Student: The target is a group-specific protein from Exiguobacterium.

Its sequence is: MKLYIASRFDHTLTVRWLRDELRLRGHDLTYDWTMNDRAEDPEALRNIGLSEFEAVQQADAFVLVLPAGKSSHVELGVALATNRPIYLCMPDATYFTGPLASTFYHIGRTTPCFGTKEEWLTQIIADRSPEEQLTS

The starting minibinder is: SIKRFKKLLLGKDPAAAYVKIQKEMKKIAKDPKEMKELRKLLKDAAKHGRGLTASKLNMSKHMVRELAKESPAMKKLYKELFS

This is the structural model for those sequences.
């Protein structure tokens, strides 16, 4: 199974941990933005943007680690529009049921995952891990 | 309260019913008989993989953790099943 994991830059270590644990279990990412160099010129920004935009559409599942930034929410929109399974990973419900929650967390094929990164991974694997894949 | 809690949690869309489910769990926290039933449901799921999907267990665990901040019964339950 191939996933796209979106978050803001200060969650880089968490995203890399999820990537590594998924790879150990025979899964992979469609794109690993945590390995990008800092880009400041328009051509580099365009190339990164095209890669991320395509990678979200190619993913079997989209993972959003909350809180997330503006670009991650654009990617959430792409996942919603392409009817991807979506996992909303958060430490607690402050981003799910309060003034910080987006209406877009409550539409599409979204599933909230609460707690630690280990708990998020457990739920994602349990949902997607049957020896029978839903890749098609 | 335990009956309504189960109906909402095991229903089609427990994420949409999140606040209603949370309210029912708060009521359960005040009733020792219903706490015994809640403990059995969560123990079966957490220890034996029975009765709840992974997402329903995750949501229930989170609610117990939140209530443990103000409910000694929920704190004891969380410590028993999820620590």
């Amino acid at each position: 199974m191939k996933l796209y994991i979106a978050s803001r830059f200060d969650h880089t270590l968490t995203v890399r941990w999820l990537r590594d644990e998924l790879r150990l279990r025979g899964h992979d990412l469609t794109y690993d933005w945590t390995m990008n160099d800092r880009a400041e010129d328009p051509e580099a920004l365009r190339n990164i943007g095209l890669s991320e935009f395509e990678a979200v559409q190619q993913a079997d599942a989209f993972v959003l680690v909350l809180p997330a930034g503006k670009s991650s929410h654009v990617e959430l929109g792409v996942a919603l529009a392409t009817n991807r399974p979506i996992y909303l990973c958060m430490p607690d419900a402050t981003y799910f049921t309060g003034p910080l929650a987006s209406t877009f967390y409550h539409i599409g094929r979204t599933t909230p995952c609460f707690g630690t990164k280990e708990e998020w991974l457990t739920q994602i694997i349990a949902d997607r891990s049957p020896e029978e894949q839903l890749t098609s | 309260s335990i009956k309504r809690f189960k109906k909402l949690l095991l229903g089609k869309d427990p994420a949409a019913a999140y606040v209603k489910i949370q309210k029912e769990m708060k009521k359960i926290a005040k009733d020792p008989k219903e706490m015994k039933e809640l403990r059995k449901l969560l123990k079966d799921a957490a220890k034996h993989g029975r009765g709840l999907t992974a997402s329903k267990l995750n949501m229930s665990k989170h609610m117990v953790r939140e209530l443990a901040k103000e409910s000694p019964a929920m704190k004891k339950l969380y410590k028993e099943l999820f620590s």

Tutor: All structures and effects here are computed, with each outcome drawn from comparing predicted interfaces and nothing measured.

Student: Does the binder gain or lose affinity with A15Q, Y18A and H62I?

Tutor: It is predicted to lose a great deal, and no reliable complex emerges. In the starting design, the binder's second helix sets A15 against target P112 and Y18 against target A93, F96, T97 and F114. From the fourth helix, H62 touches target D92 and F114 and hydrogen-bonds to the backbone of A93. Removing both rings probably strips that largely nonpolar patch of its cover, though the effects cannot be separated.

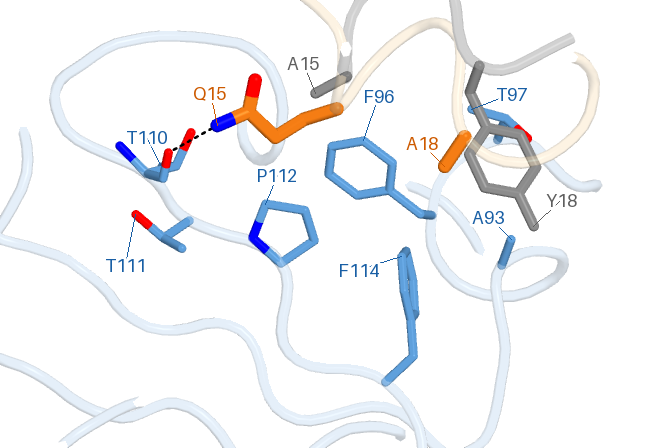
Binder Y18A and A15Q near target F96, P112 and F114, with old side chains in gray, new ones in orange and target residues in blue. Here and below, any dashes link polar atoms that lie close in one sampled model; the text follows the consensus of the predictions, so the two can differ.

Student: Would A54Q, S55L and H62K make a stronger or weaker binder?

Tutor: Much weaker, by prediction, with no dependable placement. Binder A54 and S55, on the fourth helix, only graze the target around Q123, and larger side chains may not fit there. Lysine at 62 could in principle pair with target D92, but it lacks the flat ring that histidine lays against F114.

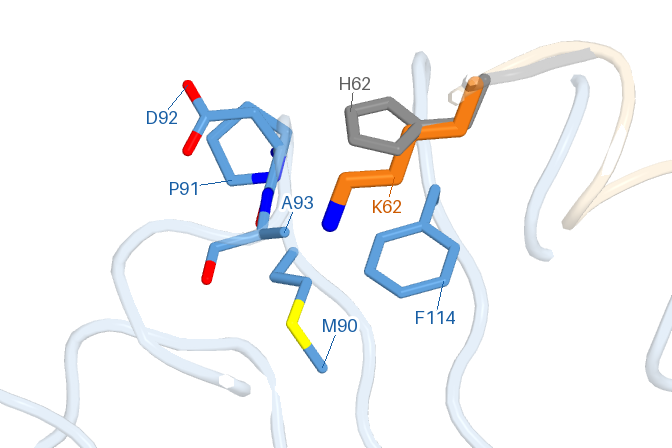
Binder H62K, overlaid on the starting pose, near target D92, A93 and F114.

Student: What do Y18W, S55N and E66R do to binding?

Tutor: Predicted binding becomes far weaker, and the docking is uncertain. Tryptophan keeps position 18 aromatic, but may be too bulky for the site tyrosine fills beside target F96 and F114. Binder S55 and E66 have only glancing contacts, the latter with target D92. Arginine looks a better charge match for that aspartate, yet any benefit fails to rescue this combination.

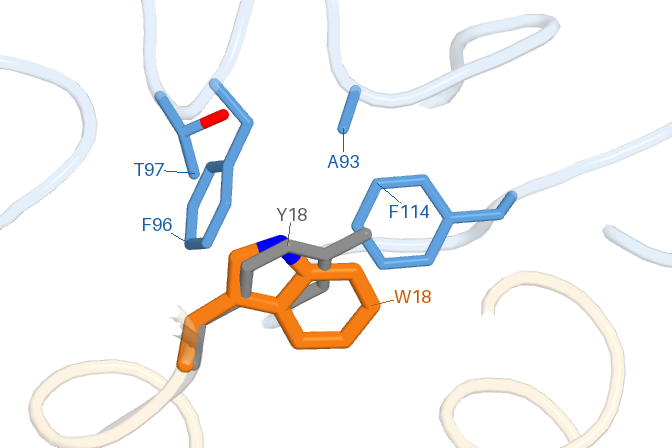
Binder Y18W, overlaid on the starting pose, beside target A93, F96, T97 and F114.

Student: Is affinity gained or lost with A15I and N58Q?

Tutor: The computed loss is large, with no trustworthy pose. Binder N58, on the fourth helix, rests against target F114 and Q123, hydrogen-bonding to Q123 and to the F114 backbone. Glutamine offers the same amide one carbon farther out, which may spoil that geometry. Branched isoleucine at 15 could also crowd target P112.

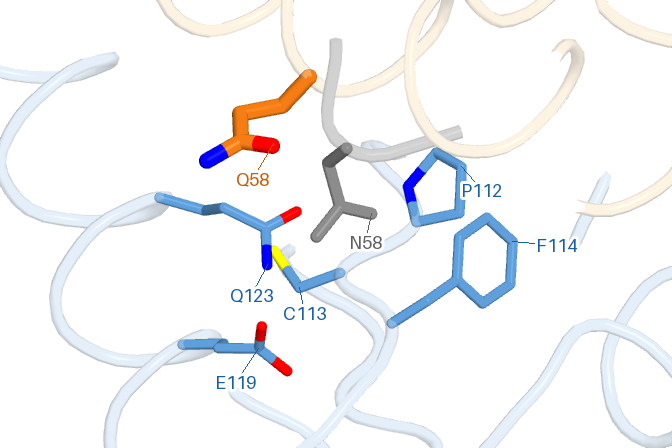
Binder N58Q near target F114, E119 and Q123.

Student: Is a candidate with Y18Q and A54Y stronger or weaker?

Tutor: It is expected to be much weaker, and finds no convincing position. Glutamine cannot reproduce the broad ring that binder Y18 presents to target F96 and F114. Meanwhile, a tyrosine arrives where little A54 just brushes target Q123 and A126. Lost packing, added crowding or both could be responsible.

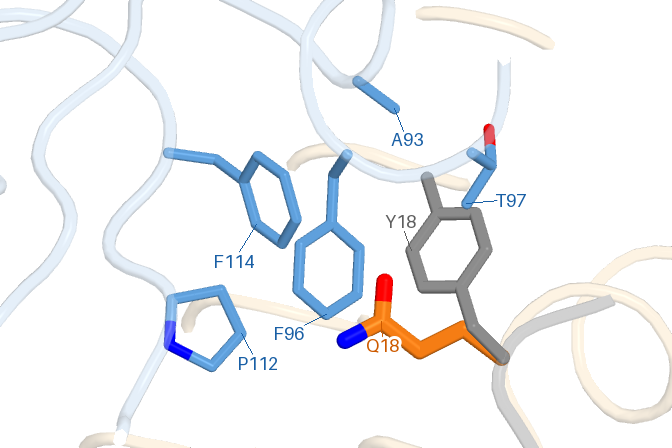
Binder Y18Q, overlaid on the starting pose, near target F96, T97 and F114.

Student: What consequence do N58S and K61Y have?

Tutor: Modelled binding weakens sharply, leaving the arrangement unresolved. Serine is probably too short to link the target's F114 backbone and Q123 as asparagine does. One helical turn along, binder K61 forms a salt bridge with target E119, which uncharged tyrosine cannot preserve.

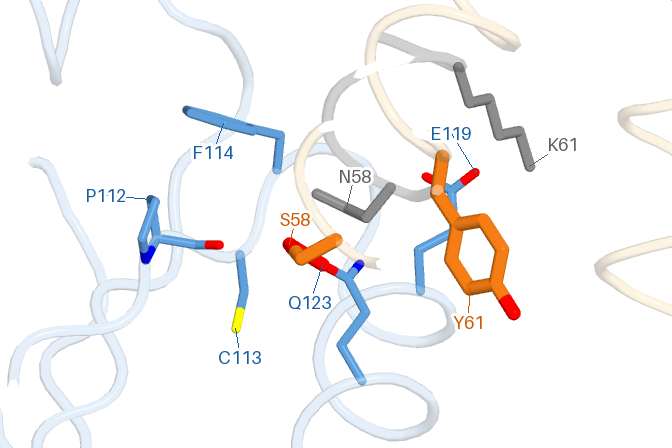
Binder N58S and K61Y near target F114, E119 and Q123.

Student: With Y18L and S55K, does affinity rise or fall?

Tutor: It falls steeply in the prediction, again without a credible complex. Leucine is hydrophobic, but shorter than tyrosine and not flat, so it may cover less of the target's A93, F96, T97 and F114. Lysine also brings length and charge to the spot where binder S55 skims target T111 and Q123, so position 18 cannot take all the blame.

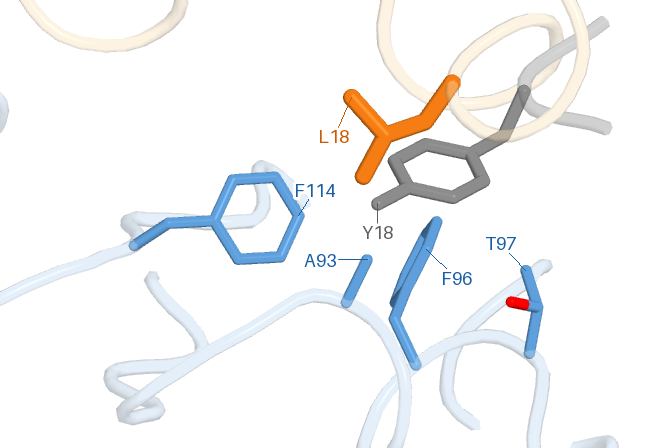
Binder Y18L beside target A93, F96, T97 and F114.

Student: Would you call the binder stronger or weaker with A15I and N58D?

Tutor: Far weaker, as computed, with no settled pose. Aspartate is about the size of asparagine, but its side chain cannot ordinarily donate a hydrogen bond, and it puts negative charge near target E119. Every replacement for binder N58 so far belongs to a poor candidate, suggesting that both reach and amide chemistry matter. However, this one shares A15I with the N58Q candidate, so isoleucine beside target P112 remains a suspect.

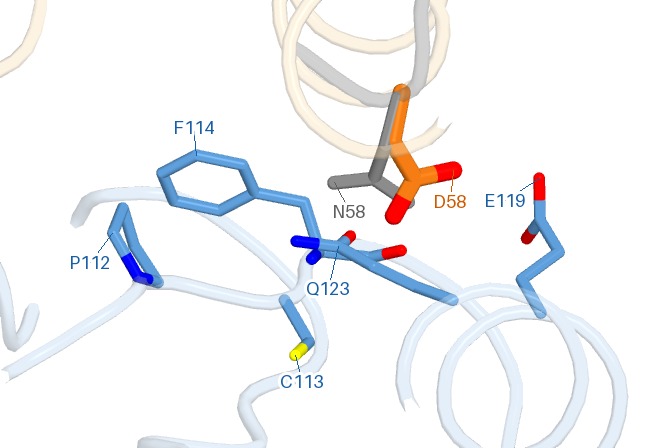
Binder N58D, overlaid on the starting pose, near target F114, E119 and Q123.

Student: How does binding respond to A15Q, S55T and K61R?

Tutor: It is predicted to strengthen, and this candidate replaces the starting design as the incumbent, the best so far. Binder Q15 keeps alanine's contact with target P112, extends to F96, and hydrogen-bonds to T110 and the Y105 backbone. Binder T55 turns serine's faint contacts into packing against target T111 and a hydrogen bond to Q123. Binder R61 retains the salt bridge to target E119.

The new contacts plausibly explain the gain, though no substitution is isolated. A15Q also appears in the first candidate, which suggests that Y18A or H62I is the trouble there.

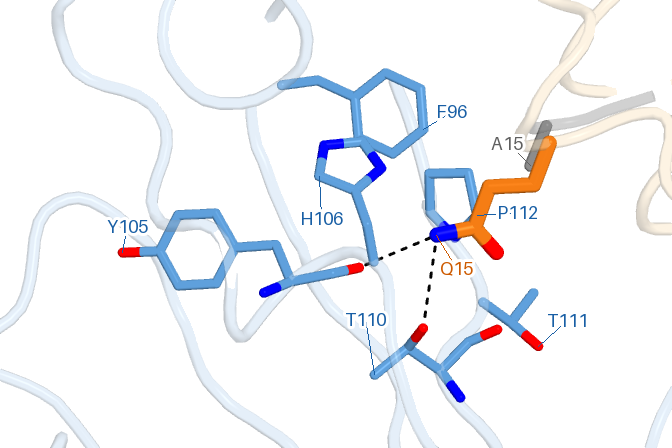
Binder A15Q near target F96, Y105, T110 and P112.

Student: Does this incumbent gain or lose affinity with D13R and R50K?

Tutor: It is predicted to lose heavily, and its placement becomes unreliable. Binder D13 and R50 both lie in loops and neither holds a steady contact with the target, so the contacts offer no explanation.

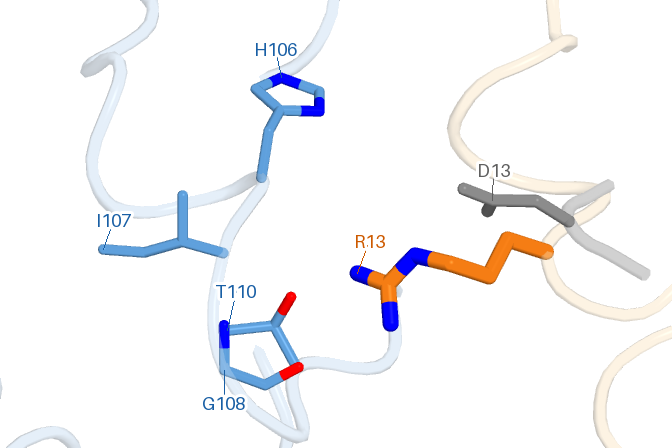
Binder D13R, overlaid on the incumbent's pose, near target H106, G108 and T110.

Student: Do G11S and D13R give a stronger or weaker binder?

Tutor: Stronger, in the prediction, and both are carried forward. Binder S11, like the glycine it replaces, has no steady target contact, while the long R13 now grazes target H106, G108 and T110. Binder Q15 trades its earlier hydrogen bonds for one to the target's T110 backbone, and binder A54 settles against target Q123.

These shifts suggest a small reseating of the binder. Since D13R is in both this candidate and the previous one, its companion evidently matters: G11S may help, R50K may harm, or both.

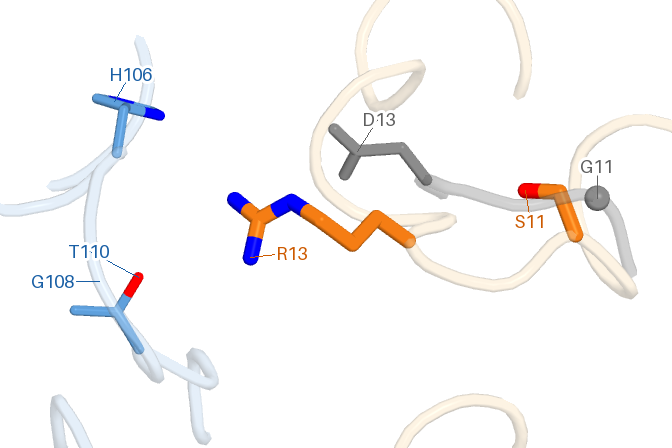
Binder D13R and G11S, with target H106, G108 and T110.

Student: What effect do L9I and A46V have on binding?

Tutor: Computed binding becomes weaker, so the incumbent stays. These positions lie on the binder's first and third helices, with no steady target contact before or after. Branching near the backbone can disturb a helix or its packing, but the interface itself does not explain the decline.

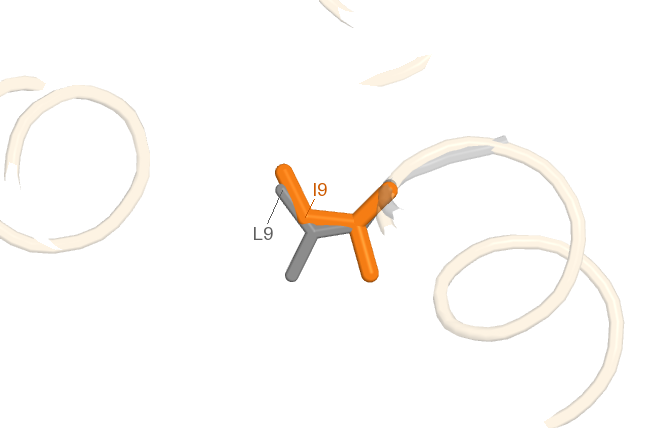
Binder L9I, with no target residue close enough to be drawn.

Student: Is there a gain or a loss of affinity with R13V and A54G?

Tutor: A large predicted loss. Valine at 13 gives up arginine's light contacts with target H106, G108 and T110. Binder A54 presses against target Q123 and hydrogen-bonds through its backbone to E132, whereas glycine merely brushes Q123 and loses that bond. Glycine removes the methyl group and may also loosen the helix.

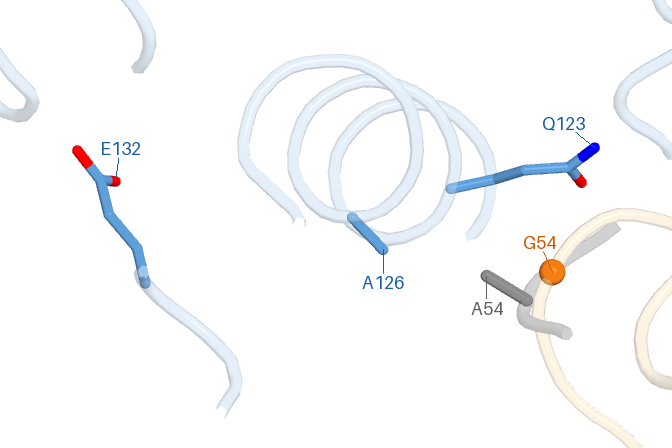
Binder A54G near target Q123, A126 and E132.

Student: Stronger or weaker with T55Y and R65I?

Tutor: Much weaker, as modelled, with no clear docking position. Binder T55 fits against target T111 while bonding to Q123, and a tyrosine ring is probably too large for that space. On the same helix, binder R65 joins R61 in pairing with target E119, a salt bridge that isoleucine cannot make.

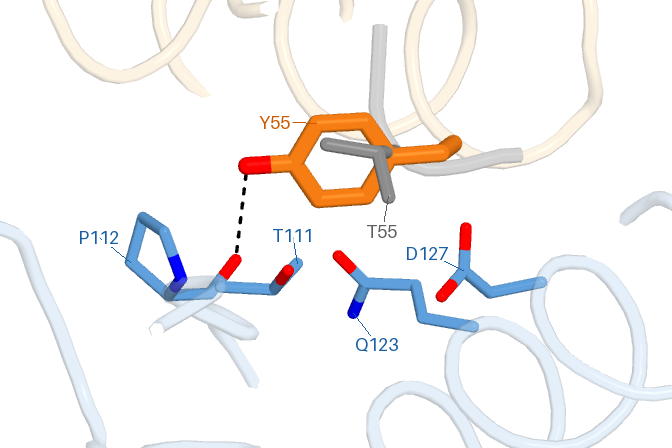
Binder T55Y near target T111, Q123 and D127.

Student: What happens to binding with A54G and R65K?

Tutor: It is expected to weaken greatly. Binder G54 again has only a faint contact with target Q123 and no bond to E132. Binder K65 keeps the positive charge but loses the salt bridge to target E119, perhaps because lysine lacks arginine's reach and broad charged tip. Both candidates containing A54G fare badly, which points toward the glycine without isolating it.

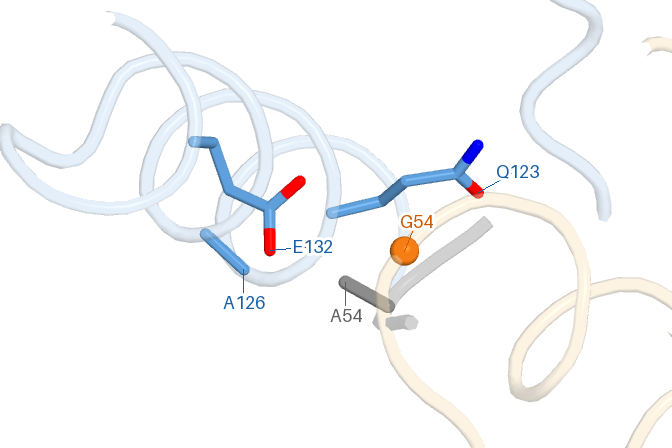
Binder A54G beside target Q123, A126 and E132.

Student: Do Q15A and T55K add affinity or cost it?

Tutor: The predicted cost is large, and no reliable pose remains. Alanine at 15 is too short for glutamine's contact with target F96 and cannot make its bond to the T110 backbone. Yet the starting design docks with alanine there, so suspicion also falls on binder K55, which replaces threonine's compact fit against target T111 and Q123.

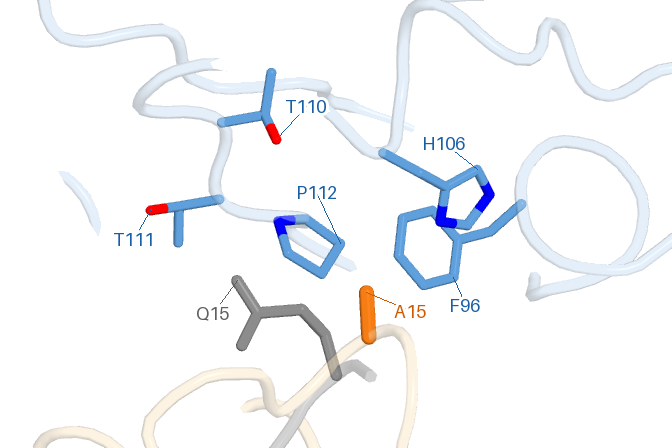
Binder Q15A, overlaid on the incumbent's pose, near target F96, T110 and P112.

Student: Would L9I and K56Q leave the binder stronger or weaker?

Tutor: Stronger, by prediction, so this candidate becomes the incumbent. Neither position 9 on the binder's first helix nor 56 on its fourth holds a steady target contact, before or after, so the contacts do not account for the gain. L9I also appears in the weaker candidate with A46V, and cannot be called helpful in itself.

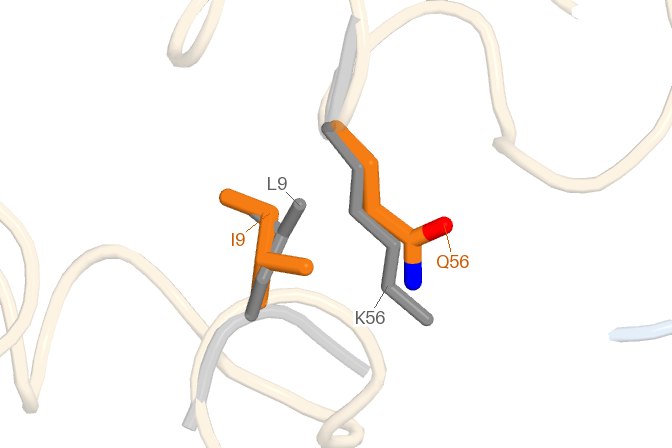
Binder L9I and K56Q, with no target residue near enough to be drawn.

Student: Which design is best overall?

Tutor: That last candidate, which carries L9I, G11S, D13R, A15Q, S55T, K56Q and K61R. Its interface is modelled with confidence, and it is predicted to bind far better than the starting design.

Its sequence is: SIKRFKKLILSKRPQAAYVKIQKEMKKIAKDPKEMKELRKLLKDAAKHGRGLTATQLNMSRHMVRELAKESPAMKKLYKELFS

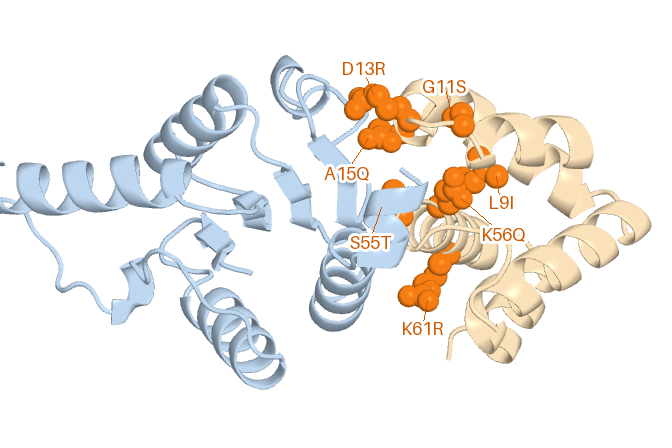
The whole final complex, with the target in pale blue, the binder in pale orange and side chains that differ from the start as orange spheres.

Student: What does this target want from a binder?

Tutor: The predictions favor ring side chains over the patch around target F114, with binder Y18 covering A93, F96, T97 and F114, and binder H62 against D92 and F114. Nearby, they favor long polar side chains: binder Q15 lies against target F96 and P112, and both it and binder R13 hydrogen-bond to the target's T110 backbone in the final design.

Around target Q123, compact residues are preferred. Binder A54 supplies a methyl group, T55 bonds to Q123 while touching T111, and N58 links Q123 to the F114 backbone. Target E119 calls for positive charge, with lysine or arginine forming the salt bridge from binder position 61, and arginine favored at 65.

Because the substitutions come in groups, the cautions are inferences. The predictions argue against replacing binder Y18, N58 or H62, even with similar residues, against glycine at 54, against bulky side chains at 54 or 55, and against removing the positive charges that face target E119.